# Nanobody substitutions against ribosomal protein uL22

The target was large ribosomal subunit protein uL22 from a Planctomycetota bacterium.

Target sequence: MEFRAIHRYAHISASKARPAADLIRGQDANSALLLLRGHPSRGAAFFRKVLESAIANAGQNEAVDVNTLRVADARVDGGPLVHGRQRFRSGTMGRAMPIRRRTAHLAVVLAEGGAPEPGKEKGK

Starting nanobody, numbered sequentially: QLQLVESGGGLVQAGGSLRLSCTASGSTNAMGWFRQGPGKEREFVAVINGSGDRTYYVDSVKGRFTISRDNAKNTLYLQMNSLKSEDTAVYYCAAISRDDILYAYWGKGTRVTVSS

This is the structural model for those sequences.
């Protein structure tokens, strides 16, 4: 069973968000939360909120133990440019300033623990 | 409330080694070491999952620091080798409780000073 959260049109470029996605992909949710709390980038702050939302969505299901969740996917897709720059262009530049705010869509997919490791021996 | 108590900090010469310990008052899931240097924001140093079989390190400490845990003793360790002056910081233990995954608990910190 999978649980999802997405932050569409986040005000961060895909290239700035992607390291945080790479940091948490494949990690258990607990470790991912700690990693994001200690990462100084804006991408980590955005992904921490998305991860927390996905965990909260999973927690609404009483059959789900959120401590067994893992980050099955963490994805960054480029979003549209947002018209958010102030137009202080003077005629001296002659062209539109290339200053535009990039956006990204940030997604987290949580899955319950995978199939048990085959060959779990009793040990000795 | 889960309590975390760090120990093992101190003064050490560059190139030296130090081992930090952190004892939790109860059961924990993921745990980690964080540090805050003078005038800097707190940053993660290393994280270990609940079972102890997965670790992650900040690039600046890879190959020099080793995180480990002993779940029977509720204790987290950080072995710090080849210490450099930039490792000078207050080191904090952090943990996710098994009871509330969205809440992290923090120790009061132990000071590590690396002299040149």
């Amino acid at each position: 069973m999978e649980f999802r959260a997405i932050h569409r049109y986040a005000h961060i470029s895909a290239s700035k968000a992607r390291p945080a996605a790479d940091l948490i992909r494949g990690q258990d949710a607990n470790s991912a939360l700690l990693l994001l709390r200690g990462h100084p980038s804006r991408g980590a702050a955005f992904f921490r909120k998305v991860l927390e939302s996905a965990i909260a969505n999973a927690g609404q299901n009483e059959a789900v133990d959120v401590n067994t969740l893992r980050v099955a996917d963490a994805r960054v897709d480029g979003g549209p440019l947002v018209h958010g720059r102030q137009r202080f262009r003077s005629g001296t530049m002659g062209r539109a300033m290339p200053i535009r705010r990039r956006t990204a869509h940030l997604a987290v997919v949580l899955a319950e623990g995978g199939a048990p490791e085959p060959g779990k021996e009793k040990g000795k | 409330q889960l309590q975390l108590v760090e120990s093992g900090g101190g003064l050490v010469q560059a190139g030296g080694s130090l081992r930090l310990s952190c004892t939790a008052s109860g059961s924990t899931n993921a745990m980690g070491w964080f540090r805050q240097g003078p005038g800097k924001e707190r940053e993660f140093v290393a994280v270990i999952n609940g079972s102890g079989d997965r670790t992650y390190y900040v690039d600046s400490v890879k190959g020099r620091f080793t995180i480990s845990r002993d779940n029977a003793k509720n204790t987290l360790y950080l072995q710090m080798n080849s210490l450099k002056s930039e490792d000078t910081a207050v080191y904090y233990c952090a943990a996710i409780s098994r009871d509330d995954i969205l809440y992290a608990y923090w120790g009061k910190g132990t000071r590590v000073t690396v002299s040149s």

All structures were modelled, and each substitution's effect on binding was computed rather than measured.

## Trial 1: A30M

Binder A30, in the first binding loop (CDR1), rested against target helix residues N30 and S31. Replacing it with methionine was computed to be strongly unfavorable. The nanobody could no longer be placed reliably on the target, probably because the long side chain did not fit so close to the helix.

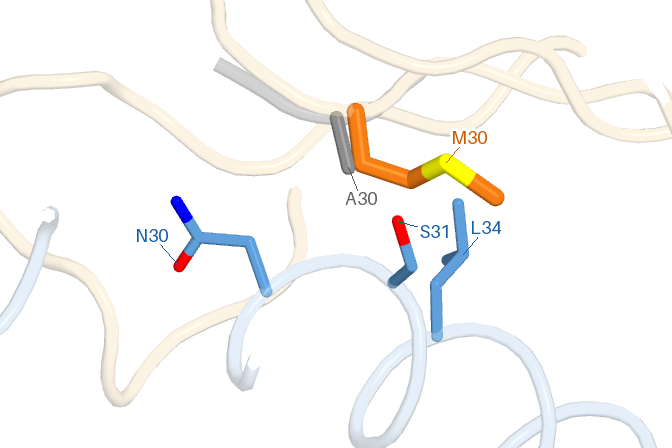
A30M near target N30, S31 and L34, with the old side chain gray, the new one orange and target residues blue. The close-ups each come from a single predicted structure, whose polar contacts are dashed; the text goes by what most predictions agree on, which may be fewer bonds.

## Trial 2: N29S

Neighboring binder N29 touched target N30 and hydrogen-bonded to target N67. With serine there, predicted binding was essentially unchanged, and the starting sequence remained the working design. The serine kept the contact with target N30 and hydrogen-bonded to it instead of N67, so one polar interaction may have replaced the other.

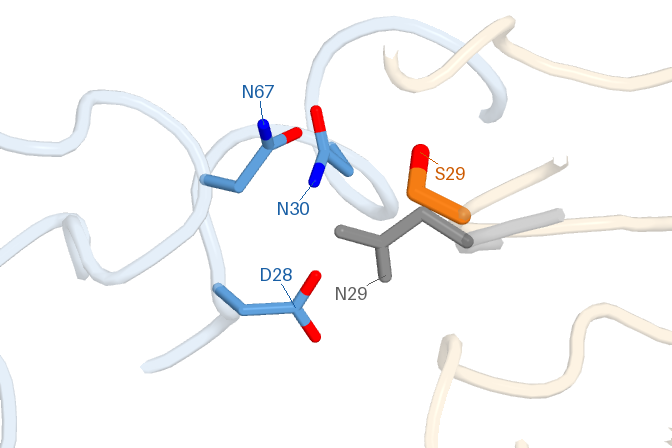
N29S with target D28, N30 and N67.

## Trial 3: I48W

Binder I48, at the start of CDR2, only grazed target S31. Tryptophan in its place was expected to reduce affinity. It found no lasting partner on the target, although binder N49 gained a hydrogen bond to target D28. The contacts did not explain the loss; the bulky ring may have disturbed the nanobody's own packing.

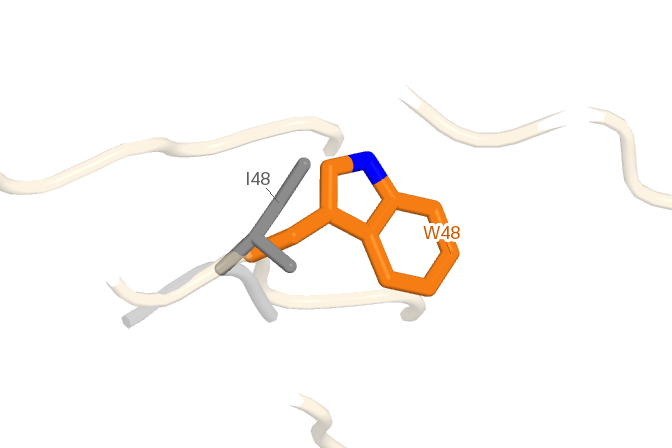
I48W, with no target residue near enough to be drawn.

## Trial 4: A30P

Proline replaced binder A30, the alanine lying against target N30 and S31. Predicted binding was weaker. Proline kept those contacts and also reached target L34. Elsewhere, binder Y56 exchanged target L23 for Q27, binder I96 gained target L33, and binder L102 lost target E52. The rigid ring may have changed how the nanobody sat on the helix, at a cost the added contacts did not repay.

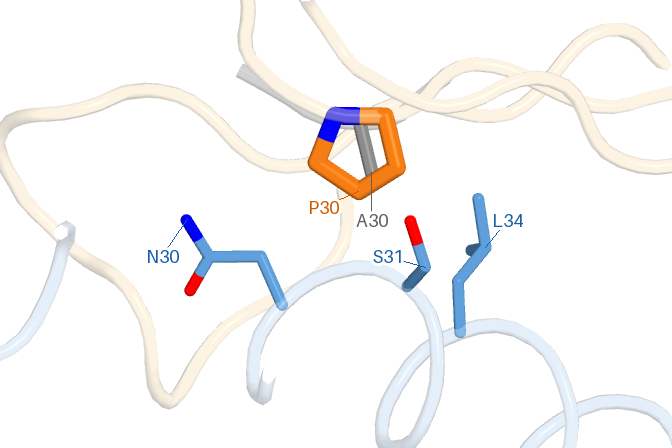
A30P with target N30, S31 and L34.

## Trial 5: N49V

Binder N49, in CDR2, lightly contacted target D28 and S31. Valine there was expected to reduce affinity sharply, and the model gave no dependable arrangement of the complex. Such faint contacts hardly accounted for the effect. Asparagine may have supported the loop's shape or suited this polar spot in a way that a branched, nonpolar side chain could not.

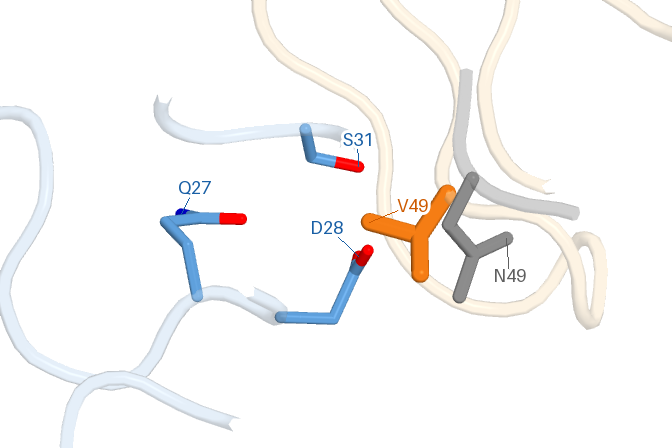
N49V with target Q27, D28 and S31.

## Trial 6: Y56Q, S97G and L102G

Binder Y56, at the edge of CDR2, lay against target L23 and L35. In CDR3, S97 brushed target N67, and L102 met target E52 and I55. Changing them to glutamine, glycine and glycine, respectively, was computed to be about neutral and was not kept.

Binder Q56 only skimmed target Q27, G97 had no persistent contact, and G102 made glancing contact with target L33, R37 and E52. Either the lost packing mattered little or the substitutions offset one another.

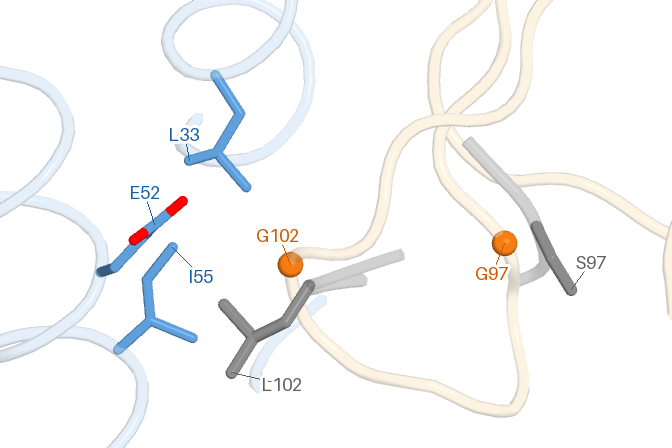
L102G and S97G with target L33, E52 and I55.

## Trial 7: A30N, Y56I and S97Q

These substitutions replaced binder A30, beside target N30 and S31; Y56, on target L23 and L35; and S97, just within reach of target N67. Predicted binding was much weaker, and no reliable docking emerged. No substitution was isolated, but the earlier methionine and proline results made crowding at binder position 30 a plausible cause.

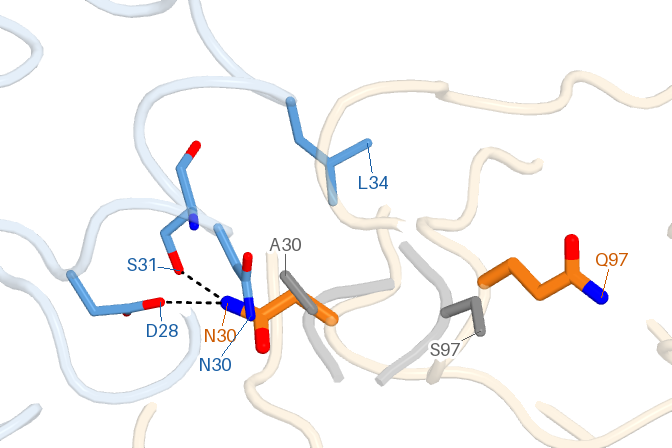
A30N and S97Q with target D28, N30, S31 and L34.

## Trial 8: Y56I, I96S and S97Q

Y56I and S97Q were now combined with I96S in CDR3. Binder I96 had rested on target N30 and L34, Y56 on target L23 and L35, and S97 faintly on target N67. The combination was computed to be favorable and became the working design.

Binder S96 touched target N30 and hydrogen-bonded to it, I56 met target Q27 and L35, and Q97 stayed in marginal contact with target N67. Binder framework residue F44 also picked up target L23. A hydroxyl suits the amide of an asparagine, so the new bond was a plausible contributor, though this trial could not assign credit. The contrast with trial 7 added to the suspicion of A30N.

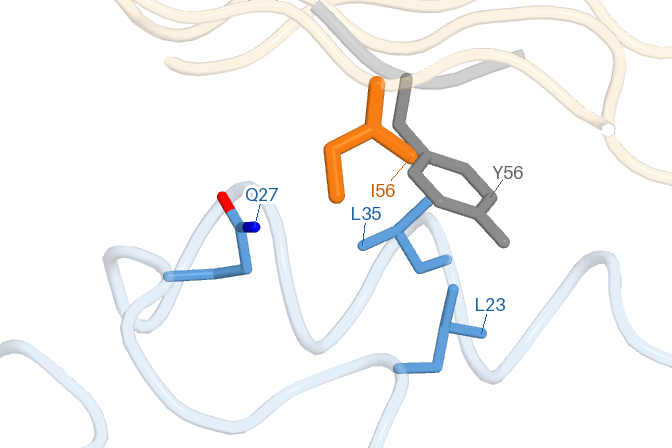
Y56I with target L23, Q27 and L35.

## Trial 9: Q97G

Binder Q97, which only brushed target N67, was changed to glycine. This was expected to enhance affinity and was carried forward. The glycine made only slight contact with target N30, so direct interactions did not explain the gain. Its backbone freedom, or simply the removal of a long side chain, may have helped CDR3 settle.

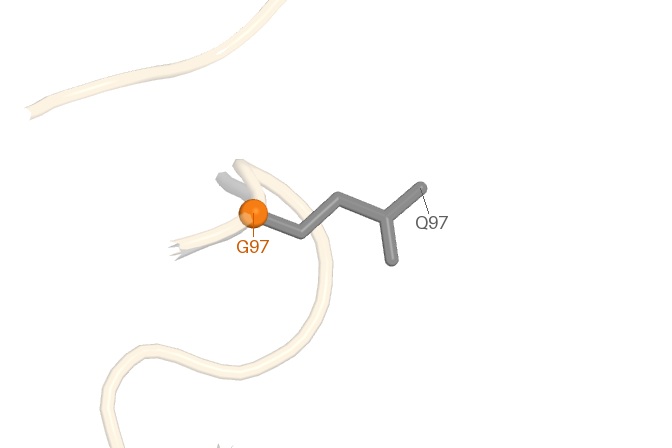
Q97G, with no target residue close enough to show.

## Trial 10: S51N, S96L and G97S

Before these substitutions, binder S51 in CDR2 had no regular partner, S96 hydrogen-bonded to target N30, and G97 grazed the same residue. Predicted binding stayed about level, and the working design was retained.

Binder L96 traded the hydrogen bond for packing against target N30, L33 and L34, while N51 and S97 made no sustained contact. Binder R54 gained a salt bridge to target D28. However, binder A30 lost target S31, I101 lost target A29, and R98 lost its backbone hydrogen bond to target N67. These gains and losses may have cancelled.

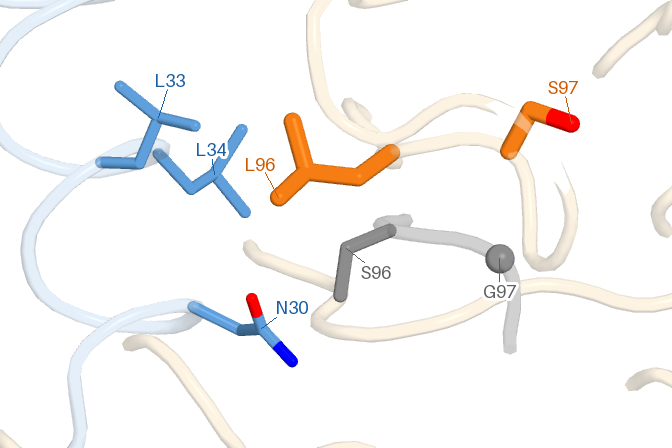
S96L and G97S with target N30, L33 and L34.

## Trial 11: I101L

Binder I101, in CDR3, nestled among target helix residues A29, N30, I55 and V66. Its replacement with leucine was computed to be strongly unfavorable. Leucine still met target N30, I55 and V66, but lost A29 and touched N67 instead. Since the two side chains are equal in size and similarly hydrophobic, the result suggested that this pocket depended on where the side chain branched.

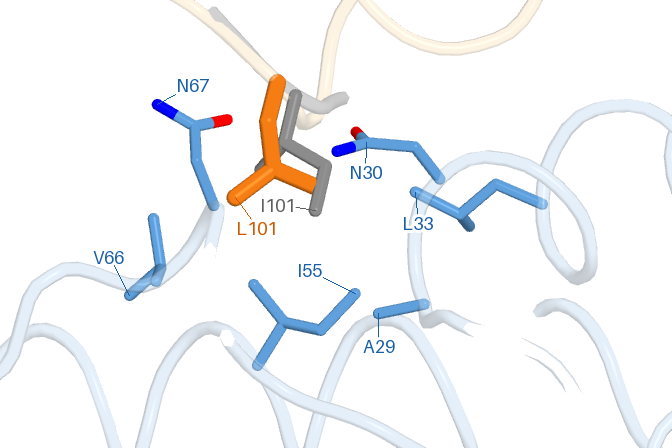
I101L with target A29, N30, L33, I55, V66 and N67.

## Trial 12: I56Y

Binder I56, which in the working design lay against target L35, was returned to tyrosine. Affinity was expected to stay about the same, and isoleucine was kept. Tyrosine reached target L23 as well as L35, suggesting that extra hydrophobic coverage from this position brought little benefit.

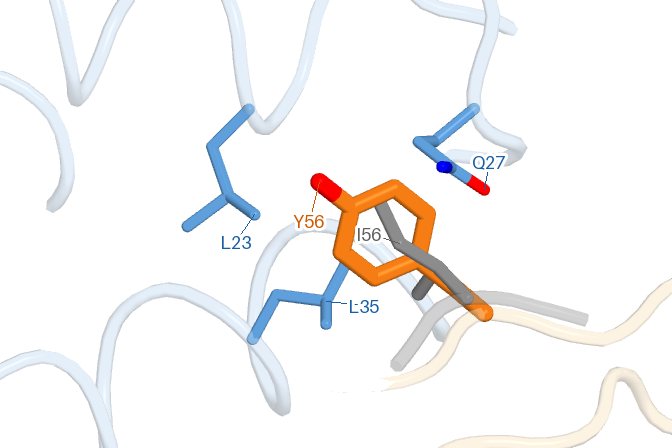
I56Y with target L23, Q27 and L35.

## Trial 13: L102W

Binder L102 leaned on target E52 and I55, while its backbone hydrogen-bonded to target R37. Tryptophan there was computed to be roughly neutral and was not adopted. It preserved those interactions and added target A56, and the backbone of binder I101 gained a hydrogen bond to target R37. Together with the glycine in trial 6, this suggested that side-chain size mattered little at position 102.

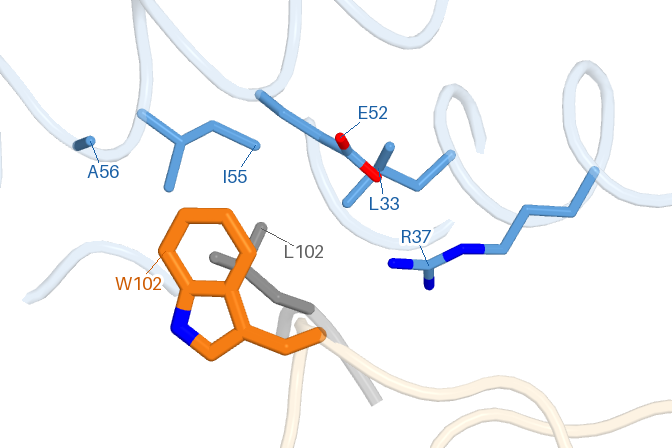
L102W with target L33, R37, E52, I55 and A56.

## Trial 14: I56T

Threonine replaced binder I56, whose partner was target L35. Predicted binding was stronger, and the substitution entered the working design.

Binder T56 kept target L35 and formed a hydrogen bond to Q27 in the nearby target loop. Binder R54 also came to lie against Q27 and hydrogen-bond to it, while binder E41 lost contact with target P40. Threonine probably suited this boundary between nonpolar and polar surface because it offered both a methyl group and a hydroxyl. Polarity alone seemed insufficient, since glutamine in trial 6 had hardly engaged Q27.

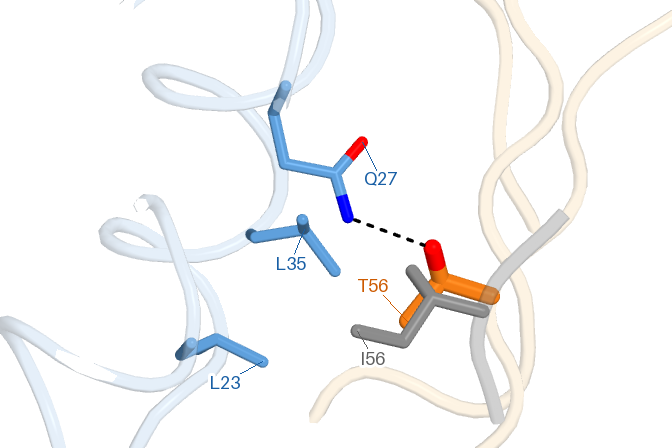
I56T with target L23, Q27 and L35.

## Trial 15: S96L

Binder S96, which touched and hydrogen-bonded to target N30, was changed to leucine, this time alone. The substitution was expected to reduce affinity.

Leucine contacted target N30, L33 and L34, and the nanobody shifted. New hydrogen bonds linked binder N29 to target N30 and binder R42 to the backbone of target G38, and binder T56 gained packing against target Q27. But binder A30 lost target S31, and binder F44 lost both its packing and its backbone hydrogen bond with target G38. Leucine apparently gave up serine's bond and displaced other useful contacts. In trial 10, the accompanying substitutions or the different residue at position 56 may have masked this cost.

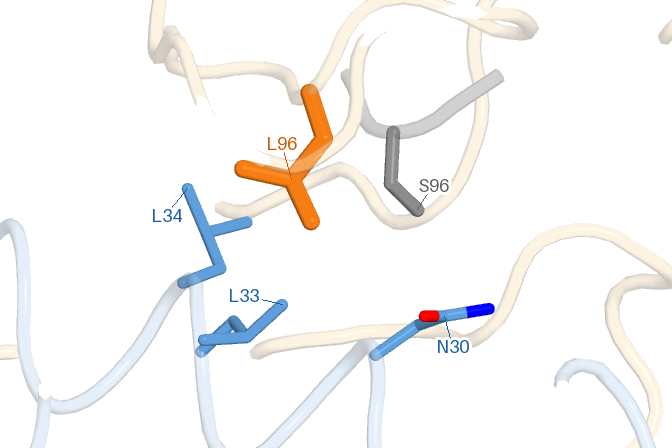
S96L with target N30, L33 and L34.

## Trial 16: R54H, S96D and R98S

Binder R54 lay against target Q27 and hydrogen-bonded to it and to the backbone of target G26. Binder S96 bonded to target N30, and the backbone of R98 to target N67. With histidine, aspartate and serine in their respective places, predicted binding was far weaker.

The nanobody docked differently, with binder D96 touching and hydrogen-bonding to target H39, and neither H54 nor S98 holding a contact. Losing arginine's reach at position 54 and placing a negative charge at 96 could each have undermined the earlier arrangement, but the three substitutions could not be separated.

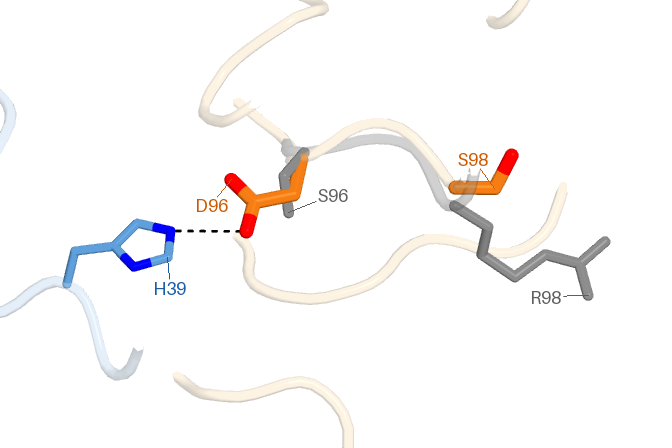
S96D and R98S with target H39, the old binder superimposed on the new pose.

## Trial 17: R54M, I101Q and Y103R

These substitutions replaced binder R54, bonded to target G26 and Q27; I101, now surrounded by target A29, N30, L33, I55 and V66; and Y103, in light contact with target R37. Together they were computed to be unfavorable.

Binder M54 still touched target Q27 but made no hydrogen bonds, and R103 remained at the fringe of target R37. Binder Q101 hydrogen-bonded to target N30 and the backbone of V66 but lost A29 and L33, while binder S96 lost its bond to target N30. The new polar interactions probably failed to make up for the lost bonds and hydrophobic fit.

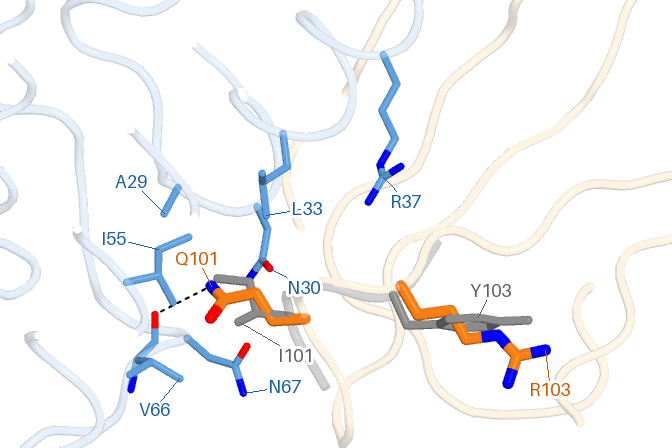
I101Q and Y103R with target A29, N30, L33, R37, I55, V66 and N67.

## Trial 18: N49E, R54Q and I101L

Binder N49 had skimmed target D28 and S31, R54 had bonded to target G26 and Q27, and I101 had filled the pocket lined by target A29, N30, L33, I55 and V66. The three substitutions were expected to reduce affinity greatly.

Binder E49 formed a salt bridge with target R70 but sat near the like charge of target D28. Binder Q54 touched target Q27 without arginine's hydrogen bonds, and L101 lost target A29 and L33 while gaining N67. Given trial 11, I101L might have been enough to cause the decline, although repulsion and lost bonds could have contributed.

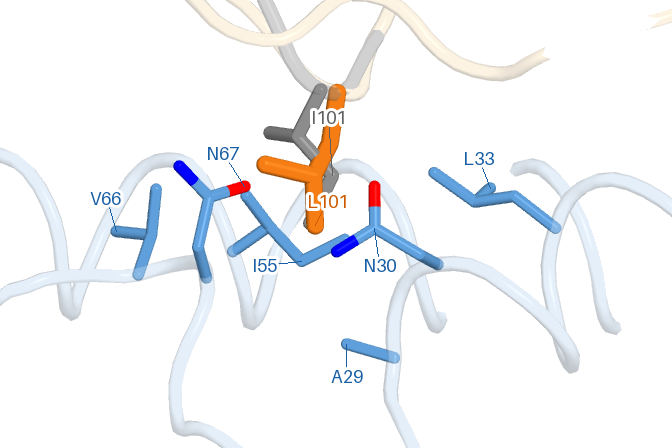
I101L with target A29, N30, L33, I55, V66 and N67.

## The final design and what the target favors

The best design came from trial 14 and differed from the start by Y56T, I96S and S97G. Its predicted binding was much stronger than that of the starting nanobody, and its interface was modelled with confidence.

Final sequence: QLQLVESGGGLVQAGGSLRLSCTASGSTNAMGWFRQGPGKEREFVAVINGSGDRTTYVDSVKGRFTISRDNAKNTLYLQMNSLKSEDTAVYYCAASGRDDILYAYWGKGTRVTVSS

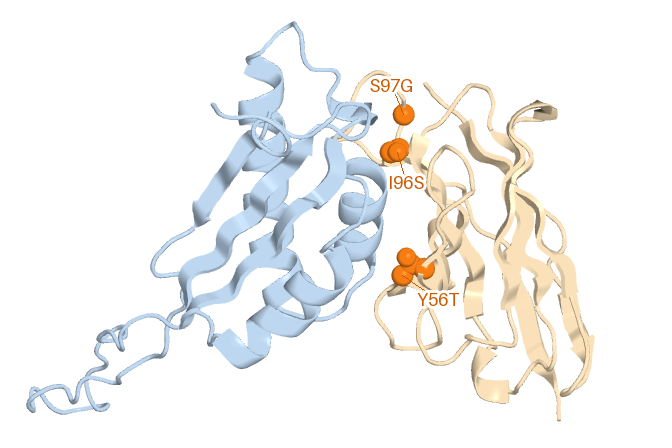
The final complex, with the target pale blue, the binder pale orange and side chains that differ from the start as orange spheres.

In the model, binder framework residues F34, F44 and V47 together covered target L23, S31, L34, L35 and G38, and F44 joined G38 through a backbone hydrogen bond. These hydrophobic residues were never varied, so their importance was inferred from contacts alone. Binder N29 and the R98 backbone held target N67, while the L102 backbone and A104 engaged target R37.

Around target N30, the predictions favored small binder residues: alanine at 30, a hydrogen-bonding serine at 96, and glycine over glutamine at 97. They favored isoleucine at binder 101 for the pocket formed by target A29, L33, I55 and V66. Along the target loop from G26 to D28, they favored polar partners, namely threonine at binder 56, asparagine at 49 and probably arginine at 54, which was only replaced in combinations. Binder positions 29 and 102 appeared more tolerant.

The predictions argued against enlarging binder position 30, tryptophan at 48, valine at 49, and leucine at 96 or 101, and less certainly against a negative charge near target D28. Overall, they favored close fit and well-placed hydrogen bonds over larger side chains that merely touched more of the target.